A binder at this site on chorismate mutase faced a surface of mixed charge, with acidic and basic side chains close together along the helices and loops and little hydrophobic surface between them. It had to cover those groups while offering something in return for the water they lost.

Target sequence: MSKLRGVRGATTVTLNEKSEILTATAELLREMVRKNGIETDDIASAIITMTEDLDAVFPAQAAREFLKWEHVPLMCAKEISVEGSLKCCIRVMLHINTDKSPHEIQHIFQREAVRLRPDLVKE

Starting nanobody sequence: QVQLQESGGGLVQAGGSLRLSCAASGRTLSIYATGWYRQAPGKERELVATIFSDGDTMYADSVRGRFTIARDNAKNTVYLQMNSLNPEDTAVYYCNARPERGGILLSESYWGQGTQVTVSS

The two are predicted to dock like this:
């Protein structure tokens, strides 16, 4: 039975530049979709945040430009500033309709955001 | 670490075609996501296309249907076939590779030196 689930993702950039932000966001969204078998029509909403040090472009533009998310409701927001938190960070919350149980959802962490889940990048 | 060398740029008339090559040494590109970026004078560098380690691809909307990215593992080379070129495609094209571990893109990246593509009207 299909249910609504949240899928989290995070990535980073090195520079506050349009190309960097759009590339990193597109890569993250693609991987979130691929790893969870998500069809675009099953995405109920997407929320994309950036830390305050990023403002060169709306990251949601990546979804339209690279993934062709024409009808997915998208919202961009500023991430809250906490001392010591990861800088230059882009976070995504997807809400999807899926048959997967909560433990079957794969949350995606790329680039320096793998520090949020060191258990996923073992040496 | 991987070292990248682009080639295949040049001058071409609008409507024409070029094939860019990104030859790699040091490491096999099969464990990298390899992308082509371009930068026109006075503009920011932008992603054009990426081929991931599993062979999946991603394209900017501005080049979809005209450009094709492909990897030849035997030659350790990634190609960008550019068809139906227009003057707005004029730029320096850069190859970039980023390692993947367990399907996770890492923060390291390696750049080539770039190859000029000029499309005359």
């Amino acid at each position: 039975m299909s249910k609504l689930r949240g899928v989290r993702g995070a990535t980073t950039v090195t520079l506050n530049e349009k190309s960097e932000i759009l590339t990193a966001t597109a890569e993250l969204l693609r991987e979130m979709v691929r790893k969870n078998g998500i069809e675009t029509d099953d995405i109920a909403s997407a929320i994309i945040t950036m830390t305050e040090d990023l403002d060169a472009v709306f990251p949601a533009q990546a979804a339209r430009e690279f993934l062709k998310w024409e009808h997915v409701p998208l919202m961009c927001a500023k991430e809250i500033s906490v001392e010591g938190s990861l800088k230059c960070c882009i976070r995504v919350m997807l809400h999807i309709n899926t048959d997967k149980s909560p433990h079957e959802i794969q949350h995606i962490f790329q680039r320096e955001a793998v520090r949020l889940r060191p258990d996923l990048v073992k040496e | 670490q991987v070292q990248l060398q682009e080639s295949g740029g040049g001058l071409v008339q609008a409507g024409g075609s070029l094939r860019l090559s990104c030859a790699a040494s040091g490491r096999t590109l099969s464990i990298y996501a390899t992308g082509w970026y371009r930068q026109a004078p006075g503009k920011e560098r932008e992603l054009v296309a990426t081929i991931f380690s599993d062979g999946d691809t991603m394209y900017a909307d501005s080049v979809r249907g005209r450009f094709t990215i492909a990897r030849d593992n035997a030659k350790n080379t990634v190609y960008l076939q550019m068809n139906s070129l227009n003057p707005e495609d004029t730029a320096v094209y850069y190859c970039n590779a980023r390692p993947e571990r367990g399907g996770i893109l890492l923060s390291e990246s390696y750049w080539g030196q770039g190859t000029q593509v000029t499309v005359s009207s």

Residues are numbered sequentially along each chain, without an antibody numbering scheme. All structures and outcomes here were computed, and none was confirmed by experiment.

In the starting model, the nanobody's L47, M58 and A60 gathered around target F66. In CDR2, F52 lay against target E27 and R30, while D54 and D56 paired with that arginine. CDR3 reached target E27 and the stretch from Q110 to E112. Each variant was made from, and compared with, the best design so far, called the reference.

With I104→V + E108→A in CDR3, predicted affinity rose sharply, and the variant became the reference. I104 had only grazed several target residues, whereas the shorter valine settled against target V121. Position 108 made no stable contact in either form, and binder R98 lost its salt bridge to target E27. Closer packing or the removal of a negative charge may have helped, but the replacements were not tested separately.

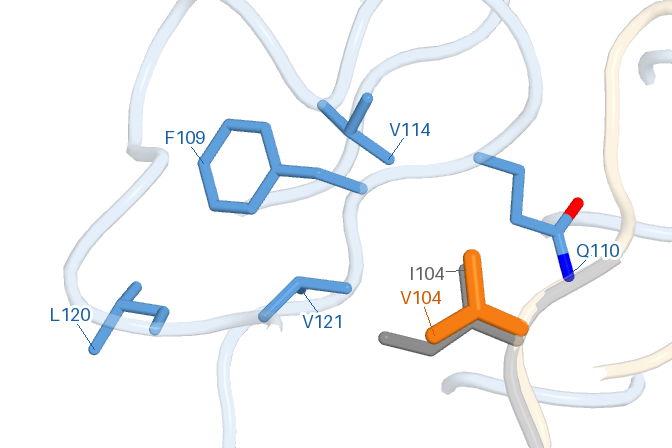
I104→V beside target F109, Q110, V114, L120 and V121, with the old side chain gray, the new one orange and target residues blue. In every panel, a dashed line is a polar contact in that particular model; some don't hold up in repeat predictions, and the text doesn't count them.

The CDR3 pair R98→K + S107→W was predicted to weaken binding greatly and was discarded. R98 had rested against target R111, and S107 had touched target R111 and hydrogen-bonded to E112. The variant could not be placed reliably on the target. A bulky indole may not have fitted where serine sat, though the lysine could also have been responsible.

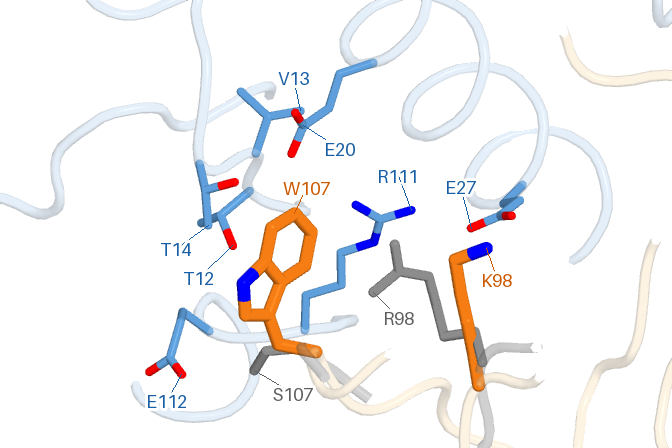
R98→K + S107→W, with target residues including E27, R111 and E112.

F52→G + L105→E, in CDR2 and CDR3, gave a variant predicted to bind far more weakly. F52 had covered target E27 and R30, while L105 had lain against target E27 and Q110. No dependable binding geometry emerged, but glycine removed an aromatic surface and glutamate probably brought an acid next to another acid. Neither was kept.

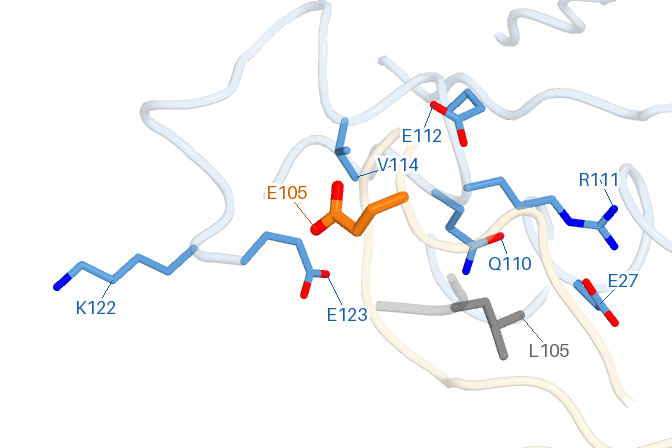
L105→E laid onto the earlier design's pose, near target E27, Q110, R111 and E112.

Predicted affinity fell steeply with D54→N alone in CDR2, so aspartate stayed. It had formed salt bridges with target R30 and R34, whereas asparagine only brushed R34. Binder R98 also left target R111. Because aspartate and asparagine are nearly the same size, the lost charge was the likeliest cause.

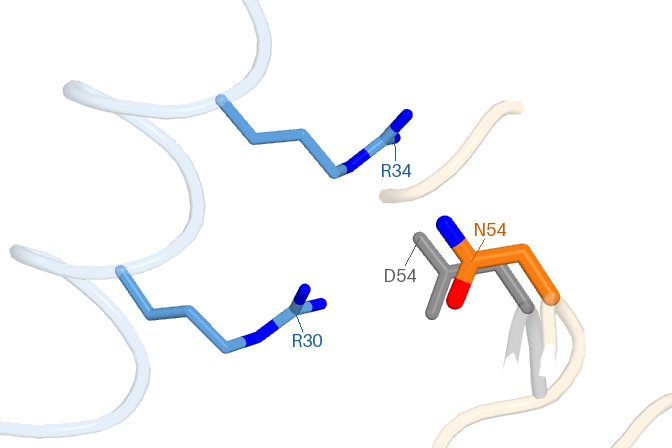
D54→N beside target R30 and R34.

D54→E + Y59→W, both in CDR2, was predicted to bind much more weakly and was set aside. Glutamate kept the bridge to target R34 but missed R30, and tryptophan, like tyrosine, only skimmed target F66. Binder A60 lost its contact with target F66, and D61 its backbone bond to target E65. New contacts, including a bridge from binder E100 to target R30, evidently did not compensate. Either the longer acid or the larger ring could have disturbed the fit.

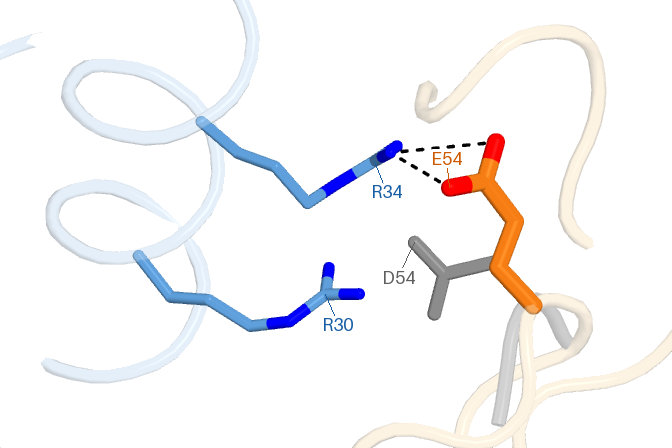
D54→E beside target R30 and R34.

The variant carrying L105→V + S107→T in CDR3 was predicted to bind more tightly and became the reference. Valine gave up leucine's contact with target E27 but kept the packing against Q110 and the backbone hydrogen bond to R111. Threonine preserved serine's hydrogen bond to target E112 and added one to its backbone. Binder R98 regained its bridge to target E27, and Y37 bonded to target T23. Both new residues are β-branched, which may have favored an extended backbone alongside the target.

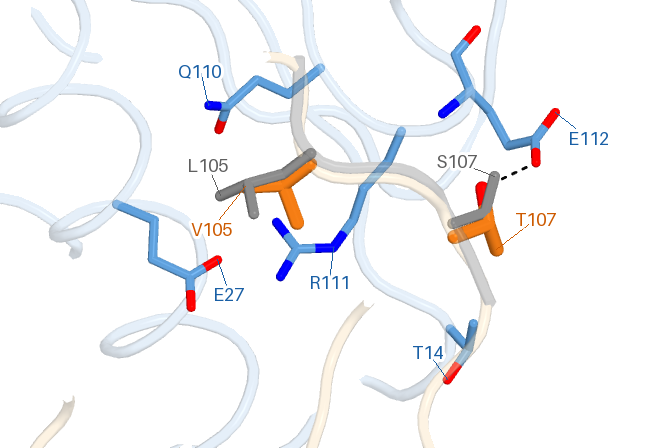
L105→V + S107→T with target T14, E27, Q110, R111 and E112.

D54→T + V105→T brought a large fall in predicted affinity, leaving the reference unchanged. T54 could not form the salt bridges to target R30 and R34. T105 kept the backbone bond to target R111 but no longer packed against Q110, perhaps because a hydroxyl had replaced a methyl group. Given the asparagine result, the missing charge at 54 could explain much of the loss.

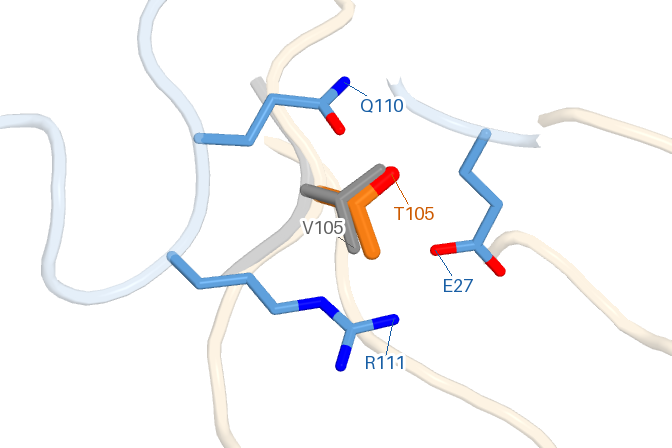
V105→T near target E27, Q110 and R111.

Combining Y59→M in CDR2 with V104→Y in CDR3 was predicted to weaken binding severely, and both were dropped. Position 59 remained at the fringe of target E65 and F66. Y104 kept valine's contact with target Q110 and reached I108, but binder V105 lost its hold on Q110. The ring may have gained its contact at its neighbor's expense.

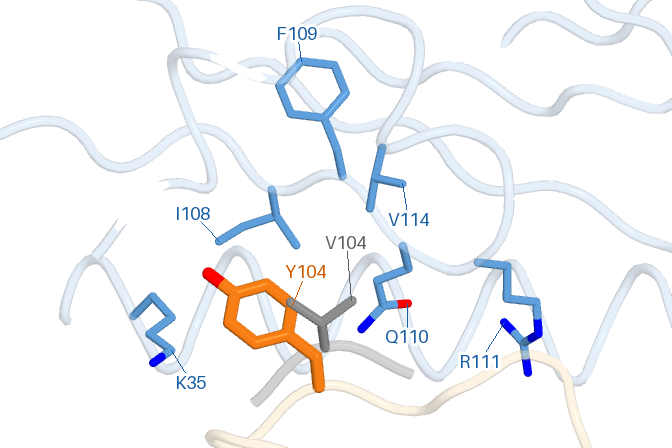
V104→Y among target residues including I108, F109 and Q110.

Predicted affinity fell with G103→K + V105→A in CDR3, and the pair was not retained. G103 had lightly touched target E31, R34 and Q110, while lysine reached target E123 instead. Alanine lost valine's packing on target Q110 and its backbone bond to R111, and binder T107 lost a hydrogen bond to target E112. The loop appeared to have loosened, through either replacement or both.

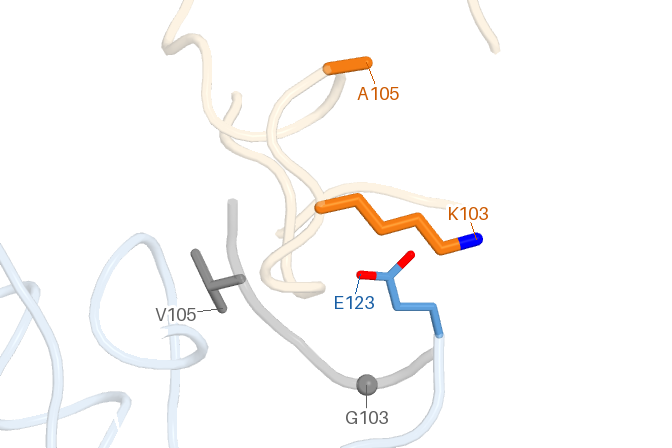
G103→K + V105→A near target E123, with the old binder laid onto the new pose.

The single CDR3 replacement E100→T was predicted to strengthen binding and was carried forward. Neither residue held a stable contact with the target, so the effect was presumably indirect. Binder M58 gained packing against target R30 and L67, and D61 gained a backbone hydrogen bond to target E65. Among the contacts lost was the bridge from binder D54 to target R34, which suggested that R30 was the more important partner for that aspartate.

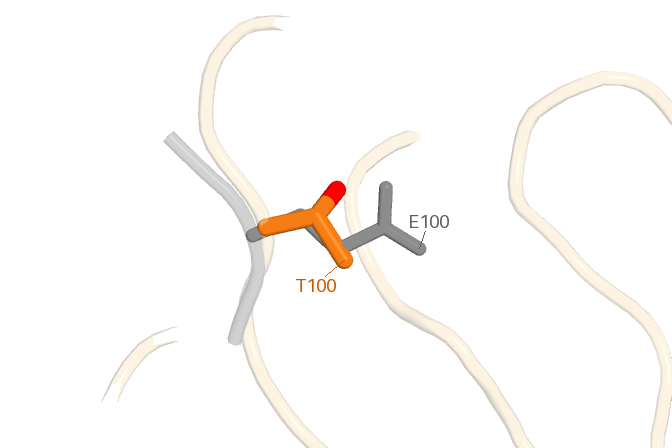
E100→T, with no target residue close enough to be drawn.

With Y59→A + G102→Y, in CDR2 and CDR3, the nanobody was predicted to bind far more weakly, and the reference stood. Y59 had been peripheral, while the backbone of G102 had hydrogen-bonded to target K35. The variant had no trustworthy placement. Tyrosine may have prevented a loop shape open to glycine, or alanine may have removed support within the nanobody.

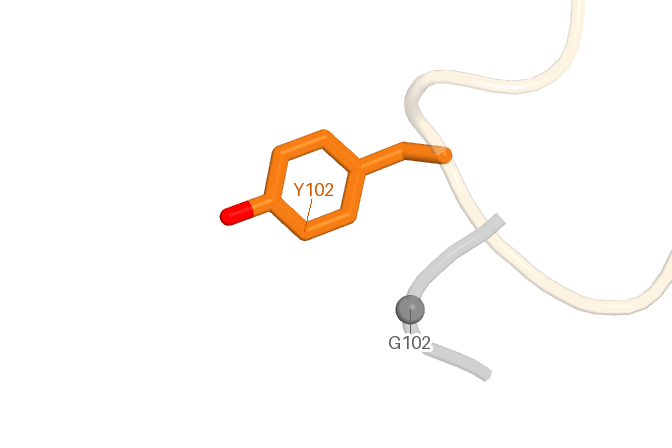
G102→Y laid onto the earlier design's pose, with no target residue near enough to show.

L29→S in CDR1 + L106→A in CDR3 raised predicted affinity and gave a new reference. L106 had scarcely met target R111, but A106 bonded to it through its backbone. Position 29 had no stable target contact before or after, although binder Y32 now lay against target E27, which V105 no longer touched. Binder L47 also regained target T23. Smaller side chains may have let either loop settle differently.

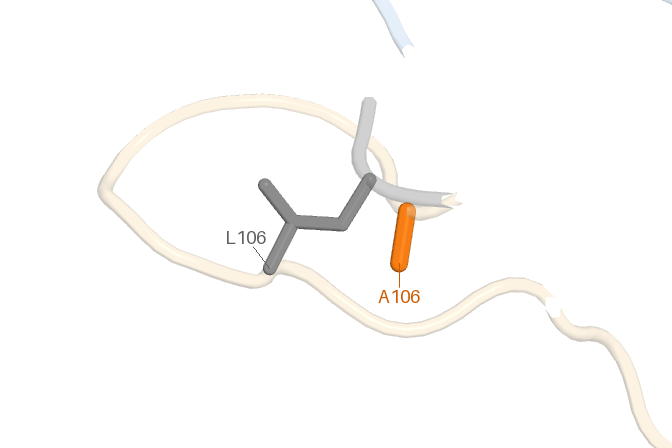
L106→A, with no target residue within drawing range.

On its own, V105→W in CDR3 was predicted to weaken binding greatly, and valine was kept. Valine had fitted against target Q110 and R111 with a backbone bond to R111. Tryptophan touched target E31 and Q110 but lost that bond, and binder A106 lost its own bond to R111. The indole was probably too large to let the loop lie close to the target.

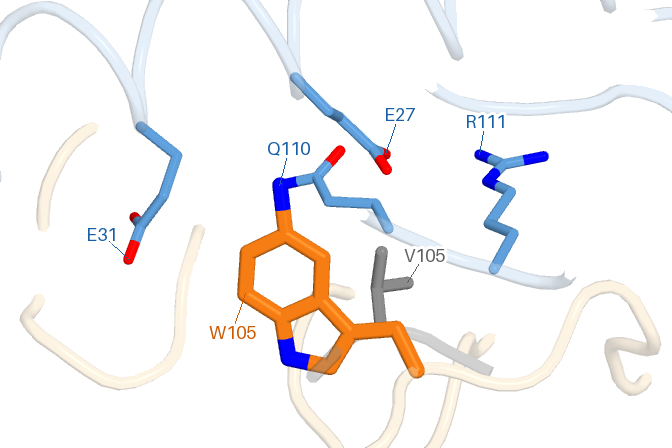
V105→W with target E27, E31, Q110 and R111.

A steep drop in predicted affinity followed R98→A + R101→T in CDR3, which was rejected. R98 had packed against target T23 and E27 and formed a salt bridge with E27, whereas R101 had no lasting contact. The new complex was too uncertain to interpret. Losing R98 was the more obvious explanation, though both replacements removed positive charge.

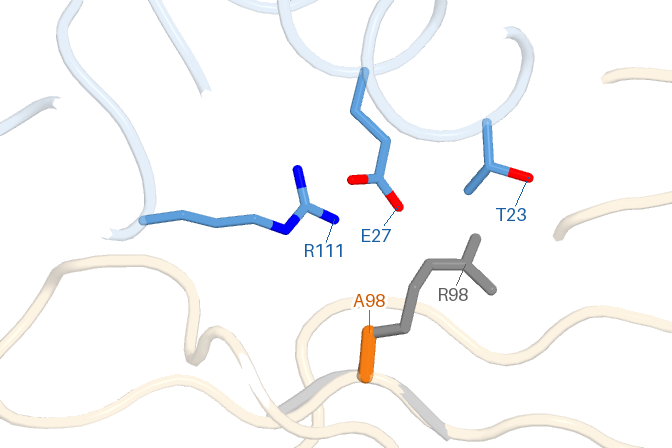
R98→A laid onto the earlier design's pose, beside target T23, E27 and R111.

T100→E + A106→L, which restored two starting CDR3 residues, left predicted affinity about the same and did not displace the reference. Position 100 still made no stable contact, L106 lost the backbone bond to target R111, and binder T107 no longer packed against target E112. Thus T100 and A106 seemed jointly dispensable in this background, an indirect hint that S29 contributed to the earlier gain.

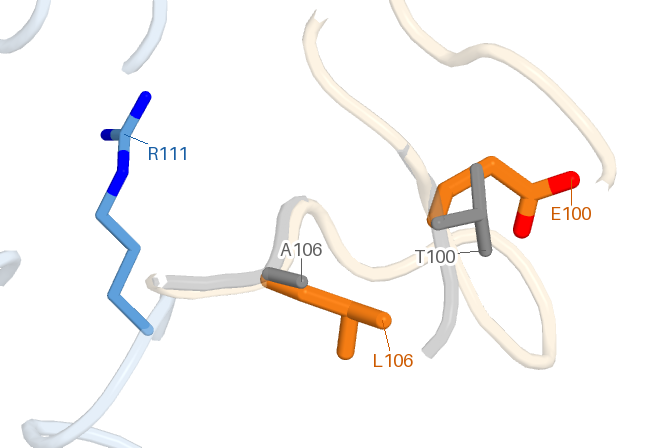
T100→E + A106→L with target R111.

The variant with Y32→N + F52→A, in CDR1 and CDR2, was predicted to bind much more weakly and was not adopted. Both rings had rested on target E27, and F52 on R30 as well. No reliable arrangement of the complex remained. The smaller residues probably could not cover the aliphatic stems of those charged side chains, although the share of each ring was unresolved.

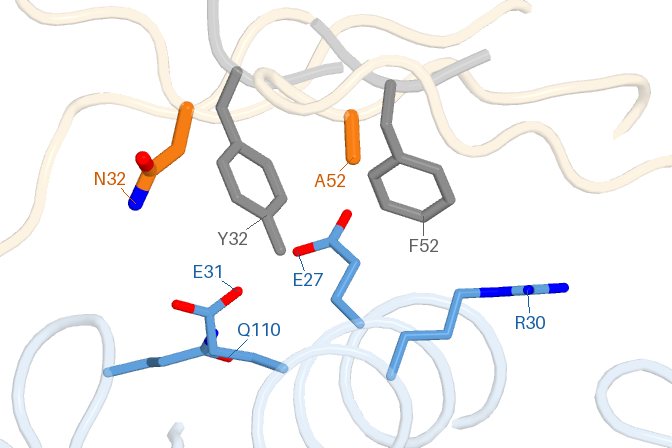
Y32→N + F52→A near target E27, R30, E31 and Q110.

Predicted affinity fell sharply with Y32→R + V105→L, and the reference was retained. Arginine exchanged tyrosine's packing on target E27 for a position near the like-charged R34. Leucine kept the backbone bond to target R111 and touched E27 and Q110, while binder M58 lost target R30 and L67. Since earlier references had accommodated leucine, repulsion at 32 was a plausible contributor, but it was not isolated.

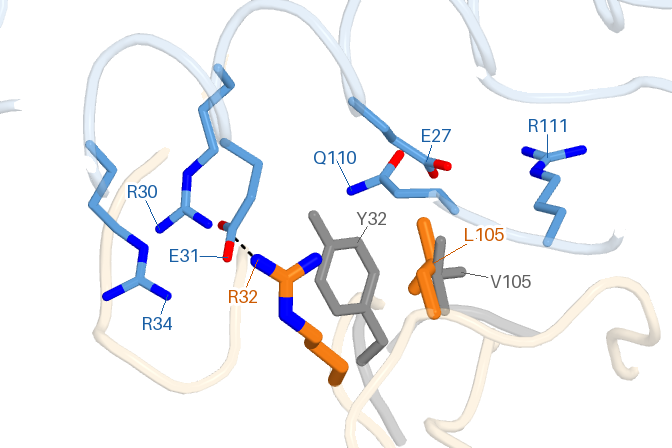
Y32→R + V105→L with target residues including E27, R34, Q110 and R111.

Y59→R + R101→P, in CDR2 and CDR3, was predicted to weaken binding and was left out. R59 only skirted target E65, F66 and K68, and position 101 had no stable contact in either form. Binder R64 lost its hydrogen bond to the backbone of target E65, and A106 its bond to target R111. Each loss lay near a replacement in sequence, suggesting indirect changes in backbone shape.

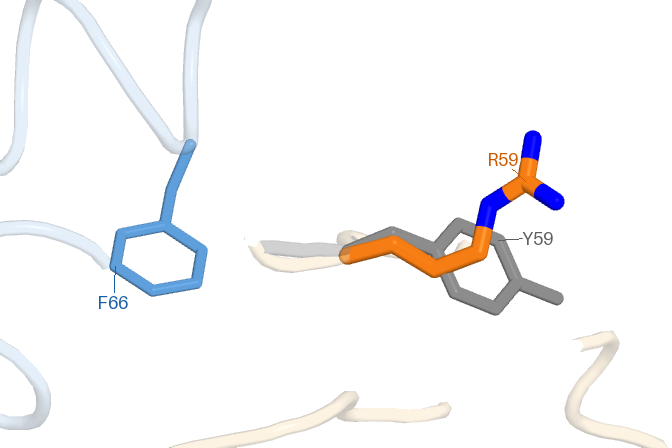
Y59→R beside target F66.

The best design overall carried L29→S + E100→T + I104→V + L105→V + L106→A + S107→T + E108→A. It had a confidently modelled interface and was predicted to bind far more tightly than the starting nanobody.

Final sequence: QVQLQESGGGLVQAGGSLRLSCAASGRTSSIYATGWYRQAPGKERELVATIFSDGDTMYADSVRGRFTIARDNAKNTVYLQMNSLNPEDTAVYYCNARPTRGGVVATASYWGQGTQVTVSS

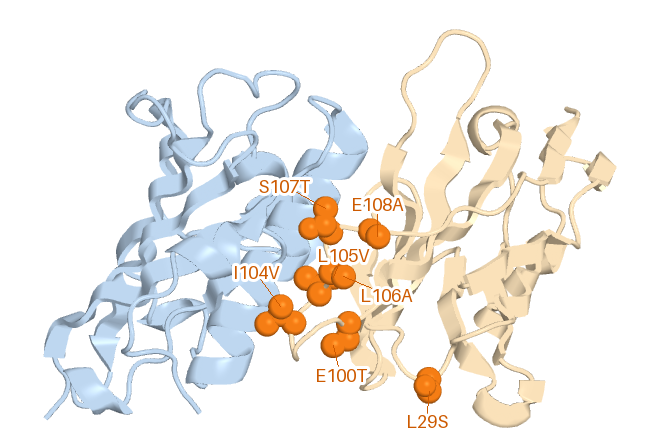
The final complex, with the target pale blue, the binder pale orange and the side chains that differ from the start as orange spheres.

Along the target helix bearing E27 and R30, the predictions favored complementary charges flanked by aromatic rings. Binder D54 and D56 paired with target R30, R98 paired with target E27, and Y32 and F52 supplied the cover. The evidence was cleanest for aspartate at 54, since the rings and R98 were replaced only in combinations. Binder L47, M58 and A60 provided a nonpolar patch around target F66, with Y37, D61 and R64 adding polar contacts, but these positions and D56 were never varied.

Along target Q110 to E112, the predictions favored a compact CDR3 able to make backbone hydrogen bonds to R111, with modest aliphatic residues at binder 104 and 105 and a small hydroxyl residue at 107 facing target E112. They argued most directly against neutralizing D54 or placing tryptophan at 105. With less certainty about the individual cause, they also disfavored polar or very small residues at 105, large rings at 104 or 107, a positive charge at 32, and replacing Y59, G102 or G103.